Interviewer: The target is ubiquitin-conjugating enzyme E2 6: MASKQAHKRLMKEHADLNKAPPPFIIARPKESDILEWHYIIRGPPDTPYEGGEFWGTVIFPADYPFKPPGIKMLTPSGRFQPDRKICTSMSDYHPGSWNPAWSVATILTGLLSFMVGDEMTTGSVRSSDADRRIYAKRSHAYNMLSPFETHGPLSITS

The starting nanobody, numbered sequentially along its chain, is: AVQLQASGGGFVQPGGSLRLSCAASGFVFVIYTMGWFRQAPGKEREFVSYIMPVTGDTYYEDSVKGRFTISRDNSKNTVYLQMNSLRAEDTATYYCAAANPLLNPIREEEYSYWGQGTQVTVSS

Predicted complex (target, then binder):
Amino acid sequence: MASKQAHKRLMKEHADLNKAPPPFIIARPKESDILEWHYIIRGPPDTPYEGGEFWGTVIFPADYPFKPPGIKMLTPSGRFQPDRKICTSMSDYHPGSWNPAWSVATILTGLLSFMVGDEMTTGSVRSSDADRRIYAKRSHAYNMLSPFETHGPLSITS
Amino acid sequence: AVQLQASGGGFVQPGGSLRLSCAASGFVFVIYTMGWFRQAPGKEREFVSYIMPVTGDTYYEDSVKGRFTISRDNSKNTVYLQMNSLRAEDTATYYCAAANPLLNPIREEEYSYWGQGTQVTVSS
């Protein structure tokens, strides 16, 4: 499924991510599918998301890095519609905005930067900071029941 | 409230050096691209330099390359611009700014947060 170039590139990006993890972010590819990555964003201090854990996926195309990945956040946050693609400036809606040199680390850091801002896009949800704090508190219970917490590449039980 | 407080400007002779600082608060500094722009009187604001979060990759406008060095200290939420071999044409108000790392950091319209600026004057 993955091209040889995509596979080689994503293996390197995984190694680089482990050497220099972005703040508040962990991510790993699924062992059976290098194109399917799972991430956790920990809500930064002094944001409505503080104390929360937000799981999601990054699905790379077979011809990565020539096309951008699809991004979703699965954990309810009050910022993104769960299980709906998030369209940002890096998305296929703005094809001139994609930079093939961007790594998964930069992509996820940019997602977090967008999350903590107020800009609206496809896949975002309008809510109050108070509601977002409630979602952050509930995120741990939600994640404990999620198949990704139990069987995903970021399972903490192993 | 977001604040970017630029400082370190002043009067300096040609060939001299200055170090600008920009202290950030009210946002998650460690995940933003930080940039410096400058505006001379009667001219449009122009890009000077940026530094990426995480990787620390830097980029410089051609006229300052080799003379200016951008750096960041995440423990102090501060970005710096070391300016060496200063010239009269470097005289300007210097602004720091913050942008999402997936935006084009050369373009000023991509930056979400802006400092008030600090004056640099290079004259004999």

Designer: Every structure and binding outcome here is predicted rather than measured.

Interviewer: What happens in the first trial, with V30→W in CDR1 and L103→M in CDR3?

Designer: The modelled interaction gets weaker, so the starting design remains the parent. There, V30 rests against target P23 and L103 grazes target S89. The variant has no reliable pose. Tryptophan may be too bulky, but neither mutation can be blamed alone.

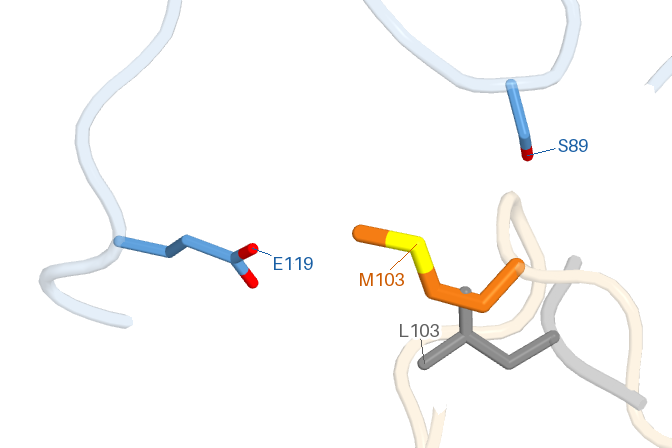
L103→M near target S89 and E119, with the old side chain gray, the new one orange and target residues blue. The close-ups each come from a single predicted structure, whose polar contacts are dashed; the description keeps to bonds found in a majority of the models.

Interviewer: What about Y32→H in CDR1 with V54→N in CDR2?

Designer: That pair comes out ahead in the prediction and is carried forward. Y32 only brushes target S113 and V116, whereas the smaller histidine sits against S113, on the target's helix, and hydrogen-bonds to it. N54 keeps valine's contact with target P22 but loses T109, and binder I31 gains target F24. The hydrogen bond is a plausible cause, though this trial doesn't isolate it.

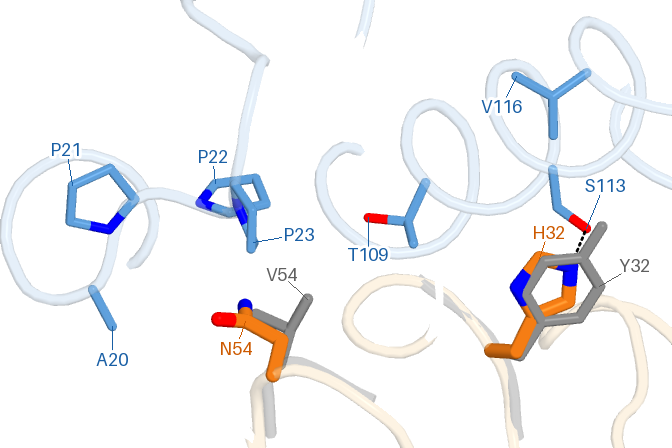
Y32→H and V54→N, with target residues including P22, T109, S113 and V116.

Interviewer: And T33→V in CDR1 with L102→V in CDR3?

Designer: Together they are predicted to stabilize the complex, and both stay. Binder position 33 has no lasting target contact either way. V102 loses leucine's contact with target I107, retains M90, W102, T106 and G110, and adds a backbone hydrogen bond to target S89. Perhaps the shorter side chain lets the loop settle closer, although V33 could contribute indirectly.

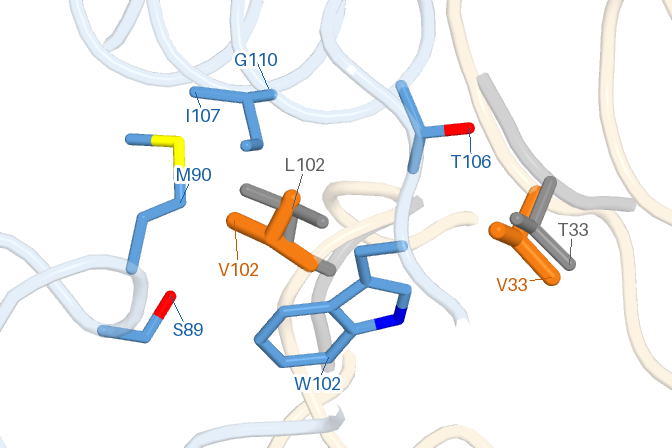
L102→V and T33→V, with target S89, M90, W102, T106, I107 and G110.

Interviewer: How do N100→Y and V102→I, both in CDR3, fare?

Designer: The variant is expected to be a much weaker binder, so the parent stays. N100 hydrogen-bonds to the backbone of target G110 and lies against G110 and S113, while V102 also meets that helix. With both enlarged, the nanobody cannot be placed with confidence. Crowding is one possible reason.

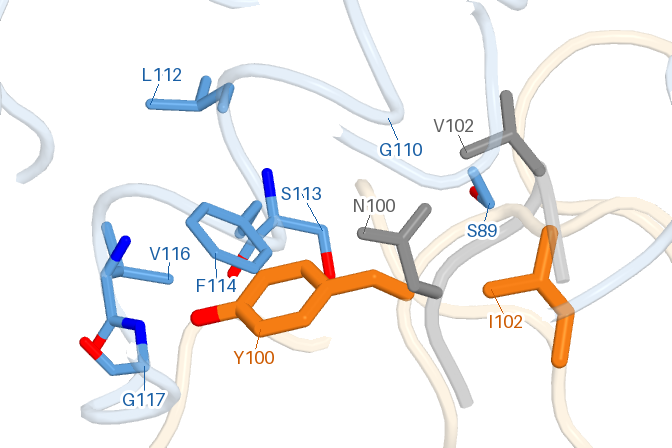
N100→Y and V102→I laid onto the parent's pose, with target residues including S89, G110 and S113.

Interviewer: What comes of P53→V in CDR2 with Y113→R in CDR3?

Designer: They fall far behind in the prediction and are dropped. Binder P53 only skims target T109, as binder Y113 does target G117, and the variant's pose is uncertain. Such faint contacts don't explain the loss; either residue might support its loop's shape.

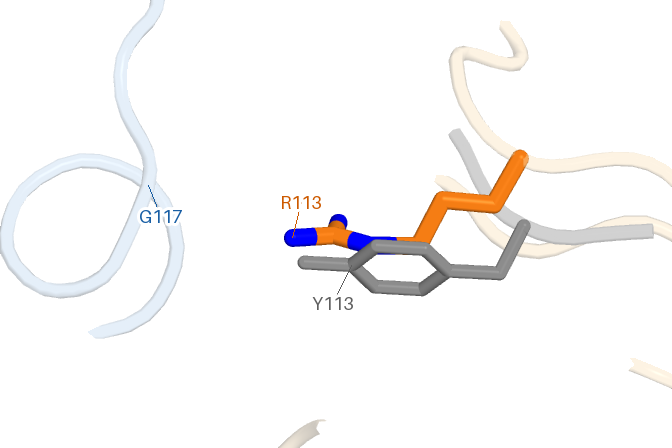
Binder Y113→R, with target G117.

Interviewer: What does L103→Y do in CDR3?

Designer: The modelled interaction gets stronger, and Y103 joins the parent. Leucine hardly reaches target S89, while tyrosine hydrogen-bonds to E119 in a target loop. Its greater length and hydroxyl group probably suit that acidic partner, to which leucine's side chain can offer no hydrogen bond.

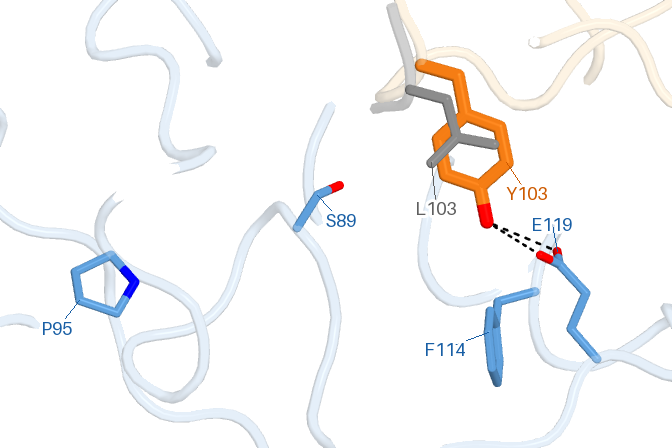
L103→Y, with target S89, P95, F114 and E119.

Interviewer: And M52→S in CDR2 with E108→A in CDR3?

Designer: This design is expected to be a stronger binder and becomes the parent. The mutations shrink both side chains and remove a negative charge, but neither position touches the target consistently before or after, so contacts leave the gain unexplained.

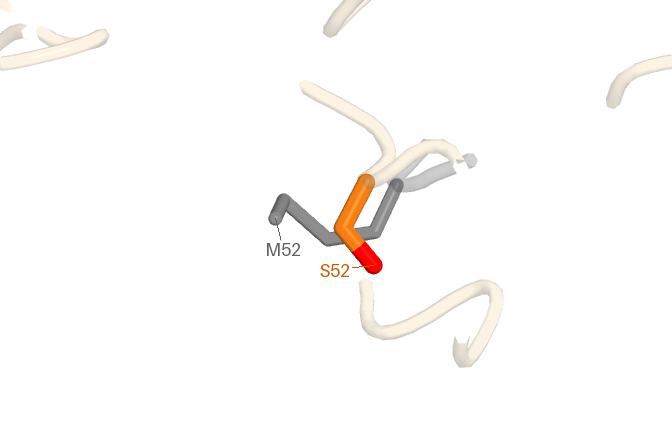
M52→S, with no target residue close enough to be drawn.

Interviewer: How about H32→F in CDR1 with E110→D in CDR3?

Designer: They are predicted to destabilize the complex greatly, and neither is kept. Phenylalanine still lies against target S113, but its ring cannot make histidine's hydrogen bond. Shortening binder E110 also removes a glancing contact with target P95. The missing bond seems the likelier cause, though the effects aren't separated.

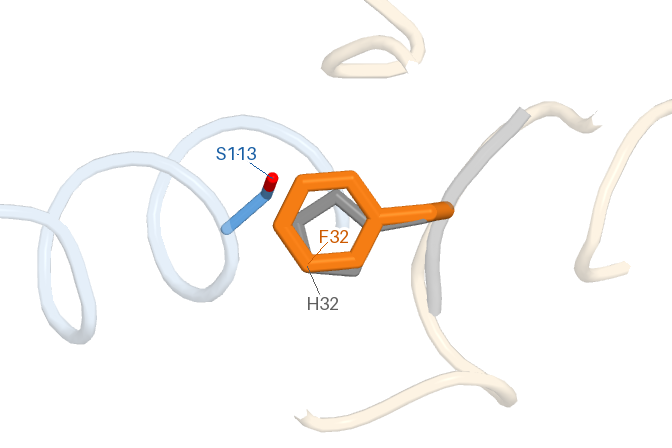
H32→F, with target S113.

Interviewer: What happens with V30→I in CDR1?

Designer: It comes out about level in the prediction, so the parent keeps valine. Both branched, nonpolar side chains rest on target loop residues P23 and F24, and the extra carbon apparently adds little.

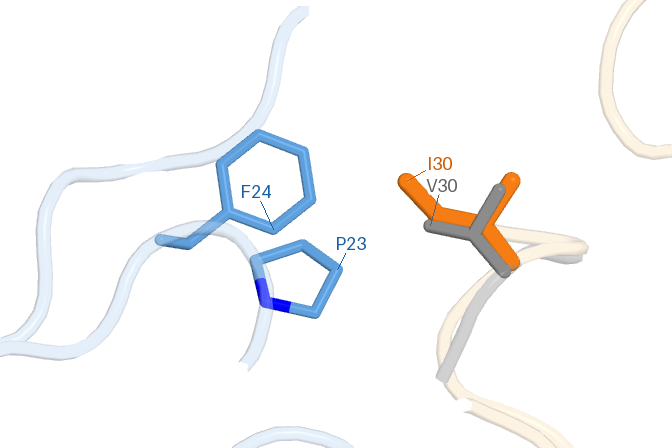
V30→I, with target P23 and F24.

Interviewer: And N100→S in CDR3?

Designer: The modelled interaction gets much weaker, and N100 stays. Serine loses the hydrogen bond to the backbone of target G110 and only grazes G110 and S113. It is polar too, but probably too short to bridge the gap that asparagine's amide spans.

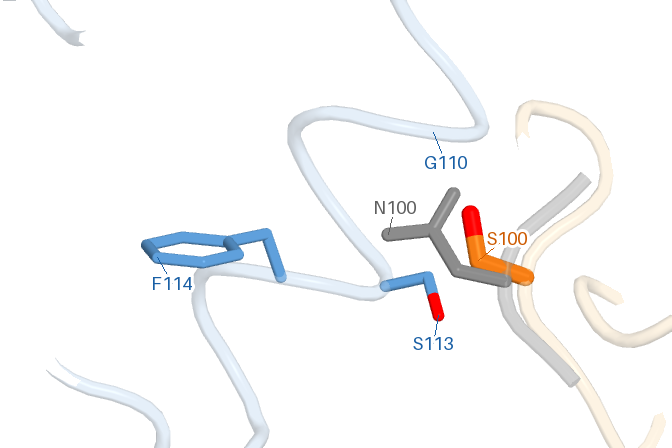
N100→S, with target G110, S113 and F114.

Interviewer: Where does V28→N in CDR1 land?

Designer: Far behind the parent in the prediction, so it is discarded. Valine nestles against target P44 and V116. Asparagine keeps P44 and adds a hydrogen bond to the backbone of target P45, but loses V116. That bond presumably doesn't repay the cost of placing a polar amide on a nonpolar patch.

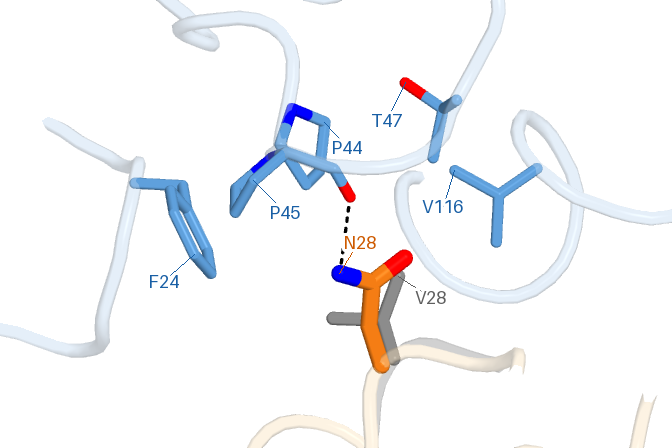
V28→N, with target F24, P44, P45, T47 and V116.

Interviewer: What about H32→Q in CDR1 with R107→Y in CDR3?

Designer: The pair is predicted to destabilize the complex, leaving the parent unchanged. Glutamine preserves the hydrogen bond to target S113 without histidine's packing, and tyrosine gives up arginine's contact with target P95. Binder V102 picks up contact with target M90, evidently not enough to compensate. Either loss could matter.

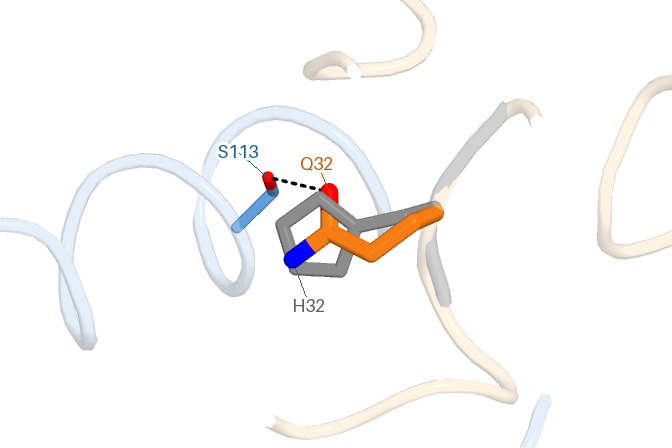
H32→Q, with target S113.

Interviewer: And H32→Y alone, restoring the starting residue?

Designer: The result is expected to be a far weaker binder, so histidine remains. Tyrosine presses against target S113 but makes no hydrogen bond to it, perhaps because its hydroxyl sits too far out. This isolates binder position 32 and supports the inference that histidine's bond matters.

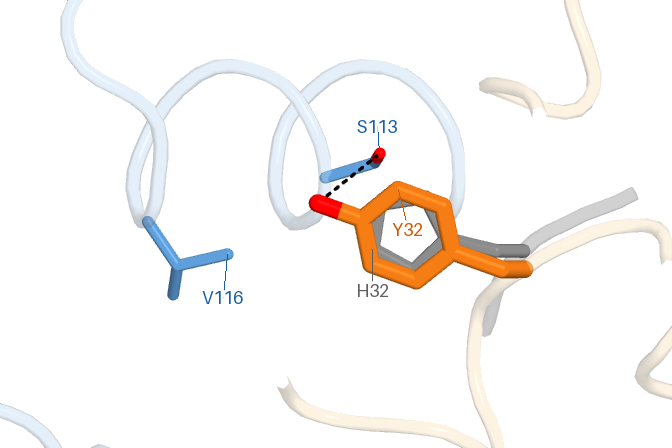
H32→Y, with target S113 and V116.

Interviewer: How does N54→D in CDR2 do?

Designer: It comes out behind in the prediction and isn't kept. Aspartate trades asparagine's contact with target P22 for a hydrogen bond to T106 on the target's helix. The lost packing, or the cost of partly burying a charge, may outweigh that bond.

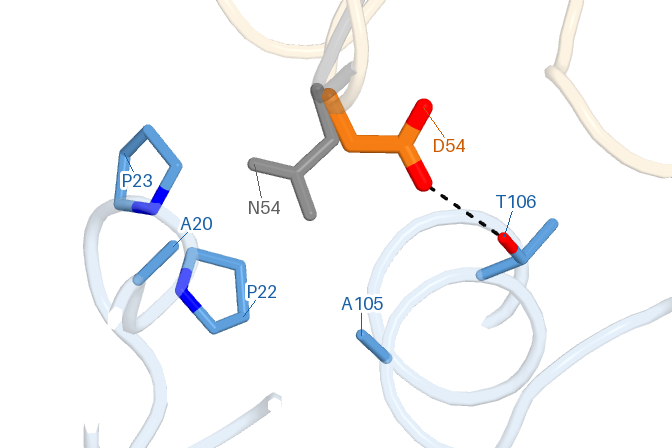
N54→D, with target A20, P22, P23, A105 and T106.

Interviewer: What does N104→L in CDR3 do?

Designer: It weakens the modelled interaction sharply, so the parent keeps N104. Neither residue holds a contact with the target, which leaves no direct explanation. Asparagine may help shape the loop.

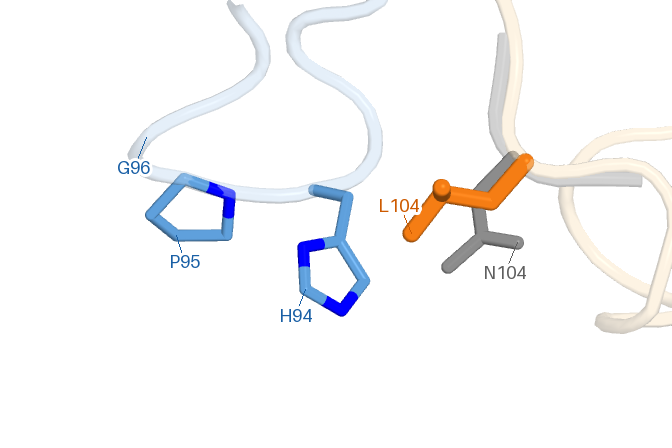
N104→L, with target H94, P95 and G96.

Interviewer: Which design is best overall?

Designer: The one carrying Y32→H, T33→V, M52→S, V54→N, L102→V, L103→Y and E108→A. It is expected to be a much stronger binder than the starting design, and its interface is predicted with confidence.

Its sequence is: AVQLQASGGGFVQPGGSLRLSCAASGFVFVIHVMGWFRQAPGKEREFVSYISPNTGDTYYEDSVKGRFTISRDNSKNTVYLQMNSLRAEDTATYYCAAANPVYNPIRAEEYSYWGQGTQVTVSS

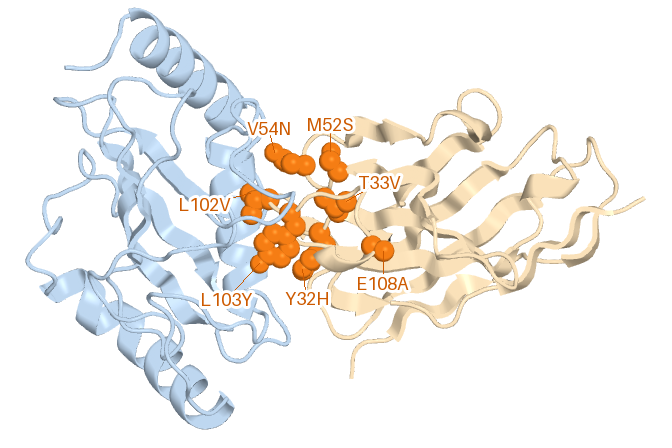
The whole final complex, with the target pale blue, the binder pale orange and side chains that differ from the start as orange spheres.

Interviewer: So what does this target want from a binder?

Designer: The predictions favor well-placed polar groups along the target's helix, flanked by nonpolar packing. Binder H32 both packs against and hydrogen-bonds to target S113, while binder N100 reaches the backbone of target G110. Around them, binder I31, P101 and a compact V102 cover the helix.

On the neighboring surface, they favor a small nonpolar residue at binder position 28 against target P44 and V116, valine or isoleucine at 30 against target P23 and F24, and neutral asparagine over aspartate at 54 beside target P22. Binder Y103 supplies a hydrogen bond to target E119, and binder R107 rests on target P95, though its contribution is never isolated.

The predictions disfavor phenylalanine or tyrosine at binder position 32, serine at 100, and new hydrogen bonds that cost packing at 28 or 54. Extra bulk such as tryptophan at 30 or tyrosine at 100 is suspect, but only from paired mutations. They also favor keeping N104 over leucine, so a residue without steady target contact isn't necessarily free to change.